Designing a nanobody against a Pseudoxanthomonas cytochrome c family protein

The target is a mono/diheme cytochrome c family protein from Pseudoxanthomonas, possibly just one domain of it: MGASGQAADAVPFTAQQSAQGARVYAQHCAACHGQQLEGFSGPVLAGPAFYGREMGVPLHATFQYMAREMPVGRPGSLRREDYAALMALILEKNGYPAGDVALDYDTALHADAPLYFHRP

The starting binder is a 122-residue nanobody (VHH): QVQLVESGGGLVQAGGSLRLSCAASGRTFNIENMGWFRQAPGKERDIVAAINVRDGNTYYADSVKGRFTISRDNAKNTVYLQMNSLKPEDTAVYYCNAVYRSDDYGLKKMSWGQGTQVTVSS

Predicted starting complex, target first:
Amino acid sequence: MGASGQAADAVPFTAQQSAQGARVYAQHCAACHGQQLEGFSGPVLAGPAFYGREMGVPLHATFQYMAREMPVGRPGSLRREDYAALMALILEKNGYPAGDVALDYDTALHADAPLYFHRP
Amino acid sequence: QVQLVESGGGLVQAGGSLRLSCAASGRTFNIENMGWFRQAPGKERDIVAAINVRDGNTYYADSVKGRFTISRDNAKNTVYLQMNSLKPEDTAVYYCNAVYRSDDYGLKKMSWGQGTQVTVSS
């Protein structure tokens, strides 16, 4: 009977993608965004100081900006699967559940799901 | 949406000092973080220092700790980089950077200045 619908906020990614994202992140992102996505010279990418749900930031806005403008030294230089893996890392560190379906680059470019920190 | 202009670069002898300035204009109320990066010839652009506008927390690269100080004018639109005990390895183009909340869903974006040359001679 009456099911709770959270499907509109669901974003597919795998734990394997997030692990790949962590490796890419350590090489290219951590100097500016912190070892734990906590922010440094660049903005916070996860945790209580990240976007709140009320802001309505769609995933595609963050993904498009990251894929175009990051990393700072060489914008747009990573492989498509590396950008998807970075997004998977950001999702996992913000409390989104991993699953069995990988996040695809083109899916991330158009994803309307909100991107925000899930309080534990 | 945020424009940044650096000034204060120049030629200085090793051991000397310089003070860089970065003036922000445009949507300056939305600035959350400002900082300095530098790029030496043949190298990637690297972080030097940053200041969080909201809480005043500062960050420094290990190579400049104790020698460089980032600060912000009470008027809110200008940050400074005081560079003391300069070394030839500090020679680079210095770029001001700002992180700001955009009108694109509130997404945080970056803006950069055009750079100012700092040359430290032996």

The site combines target loops and helices. One loop, carrying Phe40, Ser41 and Pro43, faces all three of the binder's CDRs and part of its framework. Target Tyr51, Pro58 and the helical residues Ala61, Thr62 and Tyr65 meet CDR3, while target Val72 and Arg74 lie against the framework. Numbering runs sequentially along each chain, without an antibody scheme.

Every structure and binding outcome here is computed, and none has been measured. Each trial modifies the best design so far, which I call the parent.

1. With K109I in place, the binder is predicted to roughly match the parent. Lys109 in CDR3 rests against target Tyr65, and isoleucine does the same. The contact probably uses the hydrocarbon part of the lysine, with little help from its charge. The parent keeps Lys109.

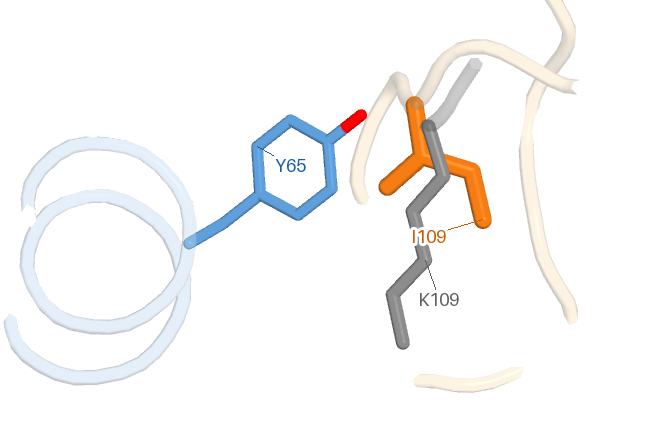
K109I beside target Tyr65, with the old side chain in gray, the new one in orange and target residues in blue, as in all the close-ups. In every panel, a dashed line is a polar contact in that particular model; the text counts only contacts that most of the models share.

2. Predicted binding strength for the E32Y plus K108F variant is far higher than for the parent. In CDR1, Glu32 has no consistent partner, whereas Tyr32 reaches target Pro43. In CDR3, Phe108 inherits the lysine's contacts with target Pro43 and Tyr51, including the backbone hydrogen bond to Tyr51. Elsewhere, binder Asn33 gains a hydrogen bond to the backbone of target Ser41 and binder Glu44 meets target Gly73, while binder Phe37 leaves Ser41. Aromatic rings sit well against proline and tyrosine, which may explain the gain, but this trial cannot divide the credit. Both substitutions are carried forward.

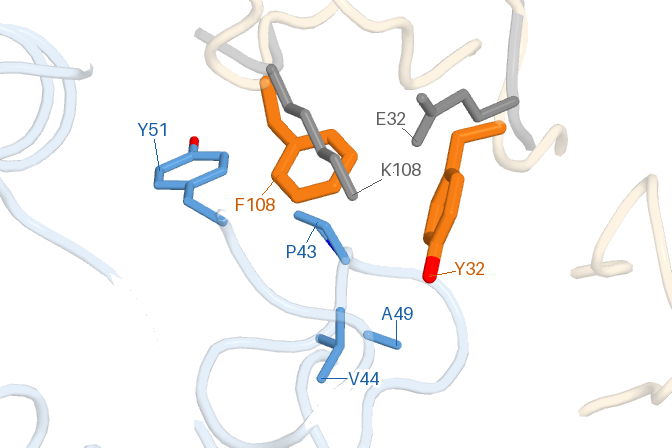
E32Y and K108F with target Pro43, Val44, Ala49 and Tyr51.

3. Set against the parent, G106A is predicted to fall far behind. Gly106 in CDR3 only grazes target Tyr51 and Met55, as does alanine, so the contacts don't explain the drop. The loop may need a backbone shape that glycine adopts more easily than other residues. Gly106 stays.

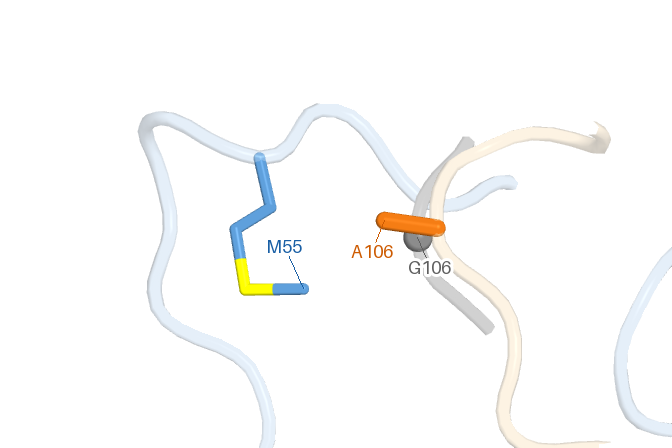
G106A near target Met55.

4. The Y59N variant's modelled affinity rises above the parent's. Tyr59 in CDR2 lies against target Phe40 and hydrogen bonds to the backbone of target Ala31. Asparagine gives up that bond but keeps the Phe40 contact. Binder Ile47 and Ala50 now reach Phe40 too, and binder Phe37 returns to target Ser41. The smaller side chain seems to let its neighbours settle against this loop, which could outweigh the lost bond. Asn59 joins the parent.

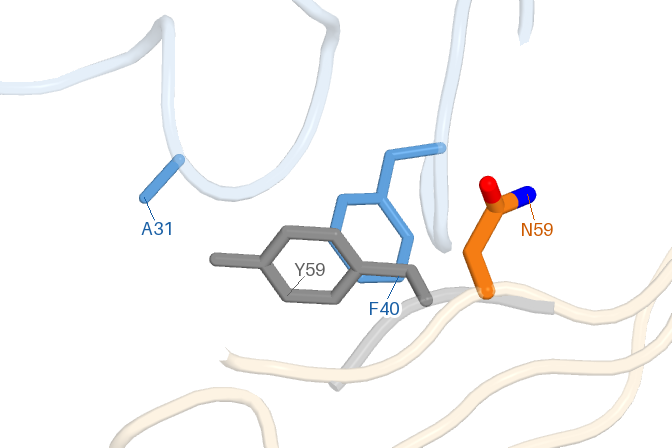
Y59N with target Ala31 and Phe40.

5. Once F108L is present, the binder's hold on the target is expected to loosen sharply. Leucine still touches target Pro43 and Tyr51 and keeps the backbone hydrogen bond, and binder Leu107 even adds target Thr62. The list of partners therefore doesn't account for the loss. My inference is that a flat ring fits this surface better than a branched aliphatic group. The parent is unchanged.

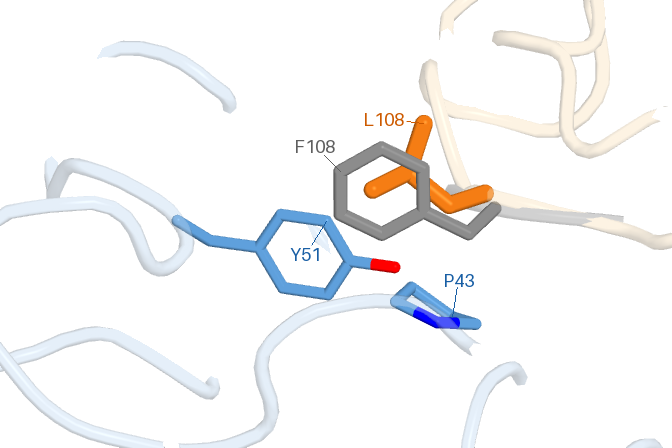
F108L with target Pro43 and Tyr51.

6. With F108S in place, the modelled binder underperforms the parent by a wide margin. Serine keeps the Pro43 contact and the backbone hydrogen bond to target Tyr51, but no longer nestles against Tyr51 as the ring does. Binder Tyr32 also loses target Pro43, and binder Met110 loses target Val72. Phe108 may help seat the residues around it, and it is retained.

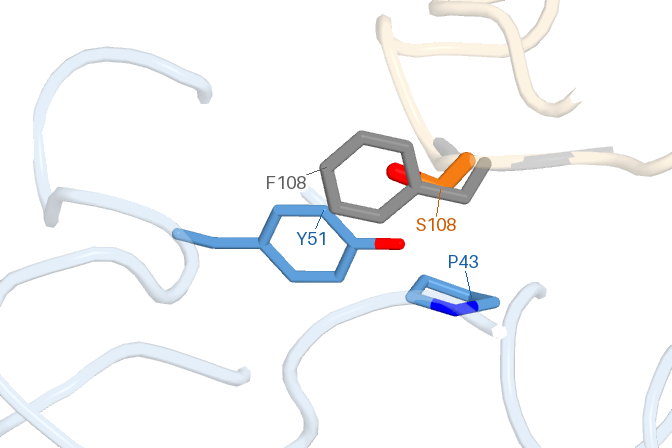
F108S with target Pro43 and Tyr51.

7. Computed binding strength for the Y105R variant is lower than for the parent. Tyr105 in CDR3 covers target Val57, Pro58 and Ala61. Arginine keeps Val57 and Pro58, drops Ala61 and adds a hydrogen bond to the backbone of target Gly56. Nearby, binder Leu107 trades target Tyr65 for Thr62. On this nonpolar patch, the new bond apparently does not make up for replacing a ring with a flexible, charged chain. Tyr105 stays.

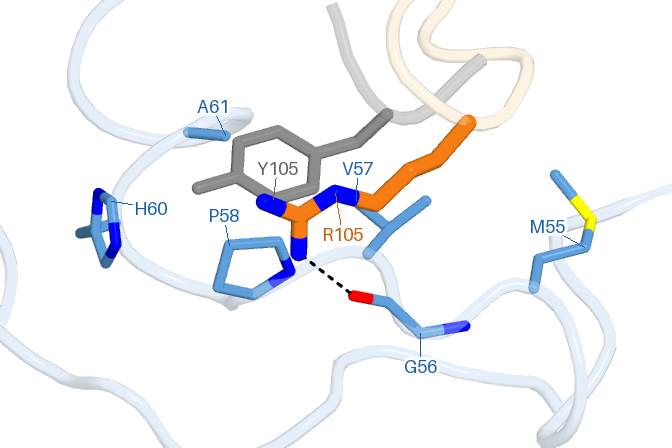
Y105R with the target stretch from Met55 to Pro58, plus His60 and Ala61.

8. Compared with the parent, K109P ranks far lower in the predictions. Lys109 leans on target Tyr65, but the proline variant cannot be placed reliably, so there are no new contacts to read. Proline restricts the backbone and removes its NH, which might disturb the neighbouring backbone hydrogen bond from binder Met110 to Tyr65. The substitution is dropped.

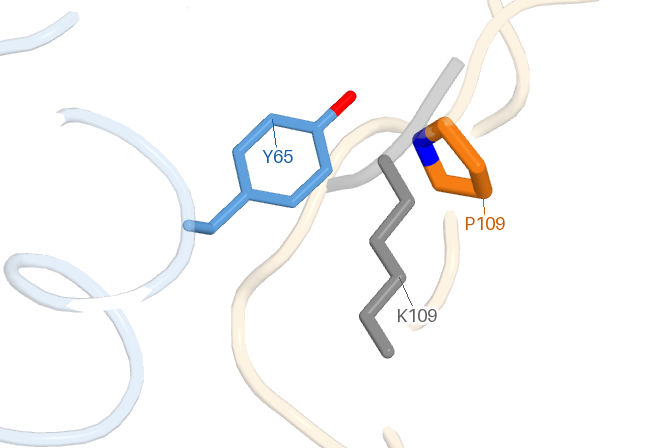
K109P with target Tyr65.

9. The F108G variant's predicted affinity sinks far below the parent's. Glycine removes the ring that lies against target Pro43 and Tyr51, and the modelling finds no trustworthy arrangement for the complex. Lost surface and a floppier CDR3 are both plausible causes. Phe108 remains.

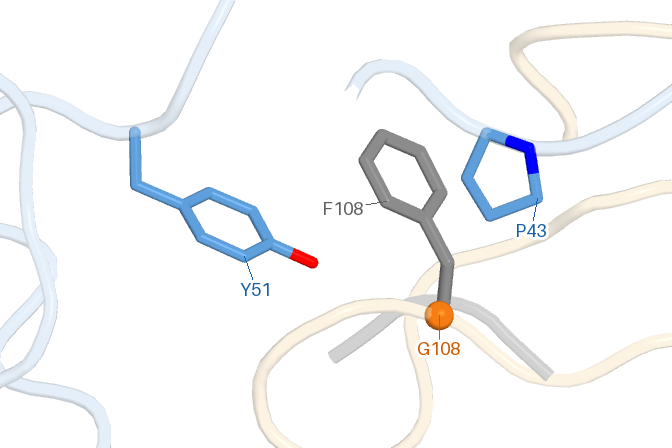
F108G with target Pro43 and Tyr51.

10. Provided L107M is present, the binder's grip is predicted to tighten. In this parent, Leu107 in CDR3 touches target Tyr51, Ala61 and Tyr65. Methionine keeps all of these and extends to target Val57 and Thr62. Its longer, unbranched chain can probably follow the largely nonpolar surface between loop and helix more closely. Met107 is carried forward.

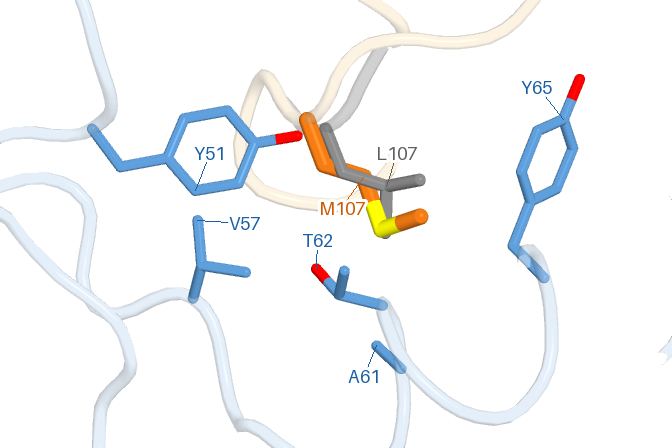
L107M with target Tyr51, Val57, Ala61, Thr62 and Tyr65.

11. With Y105G in place, the binder is computed to do far worse than the parent. Tyr105 now rests on target Val57 and Pro58, whereas glycine merely brushes target Met55 and Val57. Leaving that patch uncovered is the likely cost, perhaps along with extra flexibility next to binder Gly106. The parent keeps its tyrosine.

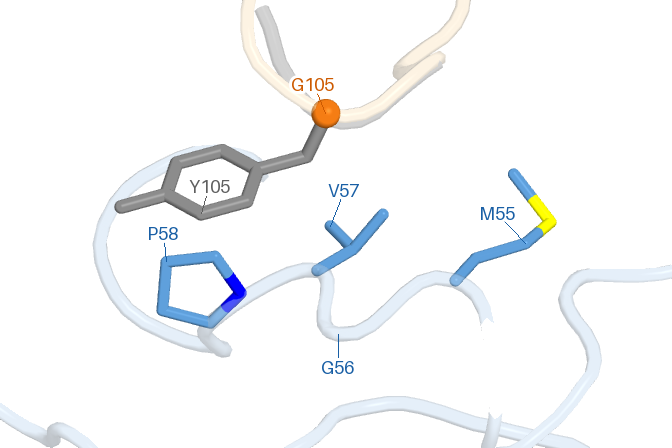
Y105G with target Met55, Gly56, Val57 and Pro58.

12. Predicted binding for the Y32E plus F108N variant is weaker than for the parent. Going back to Glu32 removes that position's contact with target Pro43. Asn108 keeps Pro43 and the backbone hydrogen bond to target Tyr51, but loses the ring's close fit against Tyr51. Either change could contribute. The drop is milder than with leucine or serine alone at 108 in an earlier parent, which the contacts don't explain. Neither substitution is kept.

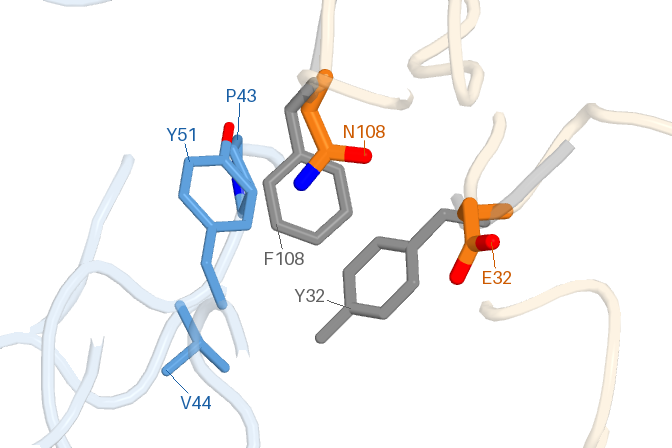
Y32E and F108N with target Pro43, Val44 and Tyr51.

13. Taken together, Y105R and G106Y are predicted to trail the parent badly. Arg105 again touches target Val57 and Pro58 and bonds to the backbone of target Gly56. Tyr106, for all its size, only skims target Tyr51 and Met55, just as glycine does. Arginine alone costs less in trial 7, which suggests that replacing Gly106 adds to the damage, although the parents differ. Both are discarded.

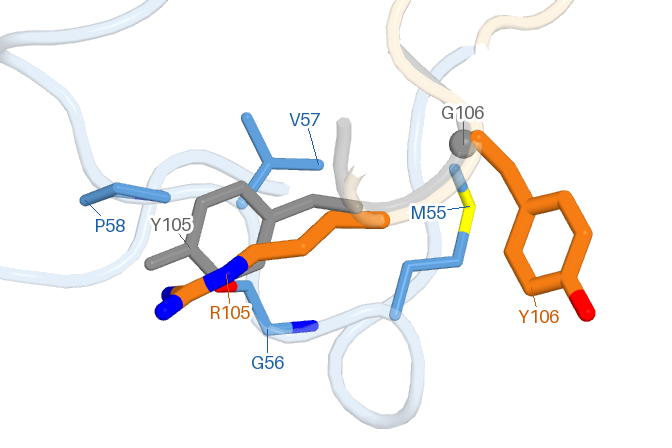
Y105R and G106Y with target Met55, Gly56, Val57 and Pro58.

14. The expected affinity of the Y105S plus F108R variant falls far below the parent's. This pair removes the ring over target Val57 and Pro58 along with the ring against target Pro43 and Tyr51. No dependable binding geometry emerges. Losing both aromatic anchors is a reasonable explanation, but their shares cannot be separated. The parent stands.

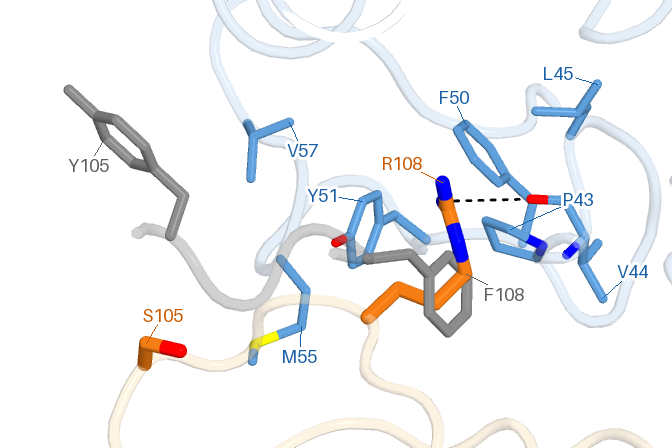
Y105S and F108R with nearby target residues, including Pro43, Phe50, Tyr51, Met55 and Val57.

15. With Y105F present, the binder's predicted hold stays about the same. Phenylalanine covers target Val57 and Pro58 as tyrosine does. Binder Arg101 gains a hydrogen bond to the backbone of target Ala49, with no clear net benefit. Read alongside the arginine and glycine variants, this suggests that the ring matters at 105 and the hydroxyl is dispensable. The parent keeps Tyr105.

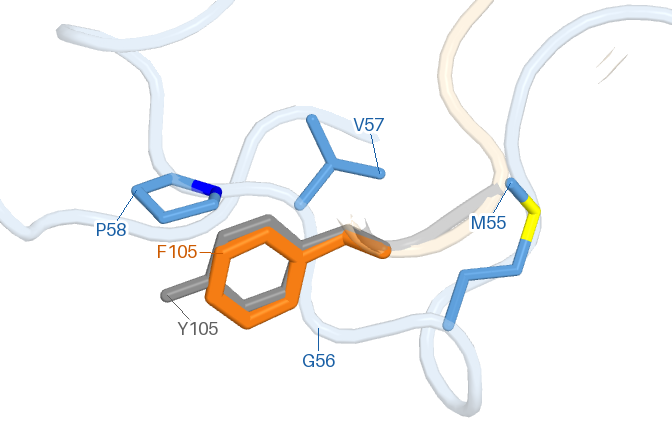
Y105F with target Met55, Gly56, Val57 and Pro58.

16. With M107L and F108P in place, the binder is predicted to underperform the parent. Leu107 keeps target Tyr51, Val57 and Ala61 but loses Thr62 and Tyr65. Pro108 still touches target Pro43 and Tyr51, but the backbone hydrogen bond disappears, as fits a residue with no NH. Binder Phe37, Ile47 and Val99 lose target Ser41, Phe40 and Pro43 respectively, while binder Tyr105 gains Ala61. Trial 10 suggests that leucine accounts for part of the decline. Why the pair costs less than several single substitutions at 108 is unclear. Neither is adopted.

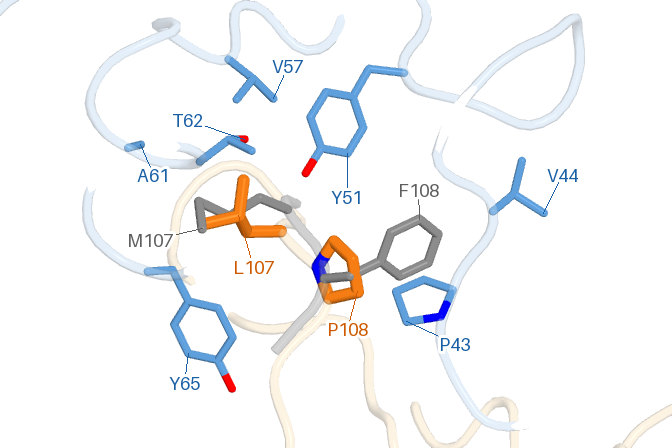
M107L and F108P with target Pro43, Val44, Tyr51, Val57, Ala61, Thr62 and Tyr65.

17. Modelled binding strength for F108L, now alongside Met107, is far lower than for the parent. Leucine keeps target Pro43 and the backbone hydrogen bond, but this time its side chain falls short of target Tyr51. Binder Tyr32 loses Pro43 and binder Asn33 loses its bond to target Ser41, though binder Tyr105 picks up target Ala61. As in trial 5, hydrophobicity alone seems unable to replace the ring. Phe108 stays.

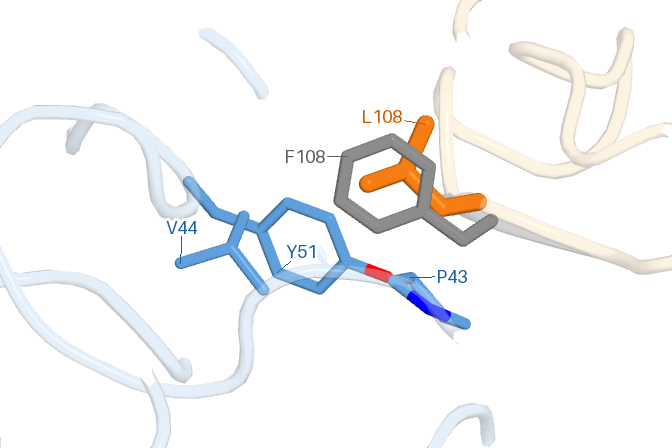
F108L with target Pro43, Val44 and Tyr51.

18. Measured only by prediction, K109P in the Met107 background stands far below the parent. Lysine contacts target Tyr65, while the proline variant again yields no reliable complex. Since isoleucine is tolerated here in trial 1, backbone restriction is a likelier cause than loss of charge. Lys109 is retained.

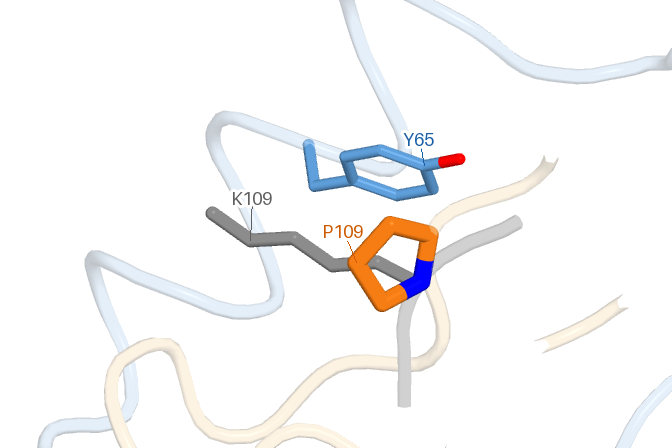
K109P with target Tyr65.

The best design overall comes from trial 10 and carries E32Y, Y59N, L107M and K108F. It is predicted to bind far better than the starting nanobody, and its interface is modelled with confidence.

Final sequence: QVQLVESGGGLVQAGGSLRLSCAASGRTFNIYNMGWFRQAPGKERDIVAAINVRDGNTNYADSVKGRFTISRDNAKNTVYLQMNSLKPEDTAVYYCNAVYRSDDYGMFKMSWGQGTQVTVSS

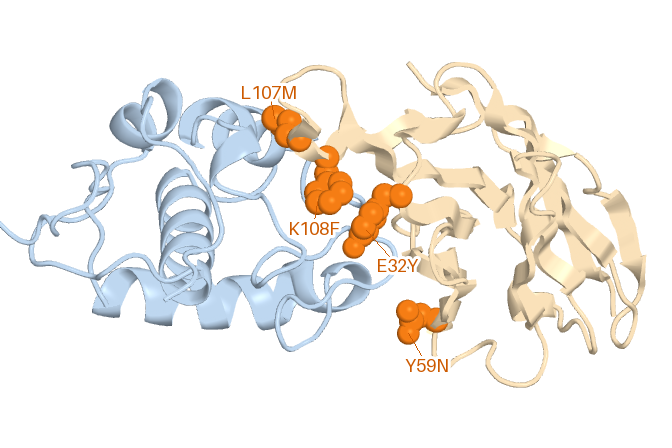
The final complex, with the target in pale blue, the binder in pale orange and the side chains that differ from the start as orange spheres.

For this target, the predictions favor close nonpolar coverage by CDR3. Binder position 108 does best as phenylalanine, against target Pro43 and Tyr51. Position 107 prefers methionine to leucine, spanning target Tyr51, Val57, Ala61, Thr62 and Tyr65. Position 105 wants an aromatic ring over target Val57 and Pro58, and either tyrosine or phenylalanine serves. Position 106 is best left as glycine, while 109 accepts lysine or isoleucine against target Tyr65.

Outside CDR3, the predictions favor asparagine over the bulkier tyrosine at binder position 59, beside target Phe40. Tyrosine at 32 adds contact with target Pro43, though its benefit is never tested alone. The final model also includes hydrogen bonds from binder Asn33 to the backbone of target Phe40 and Ser41, framework contacts from binder Phe37, Ile47 and Trp112, and a salt bridge between binder Glu44 and target Arg74. No trial varies those positions.

The changes to avoid, on these predictions, are removing the ring at 105 or 108, adding a side chain at 106 and putting proline at 109. An extra hydrogen bond is no guarantee of improvement here, and the modelled gains come with a closer fit to the target's nonpolar surfaces.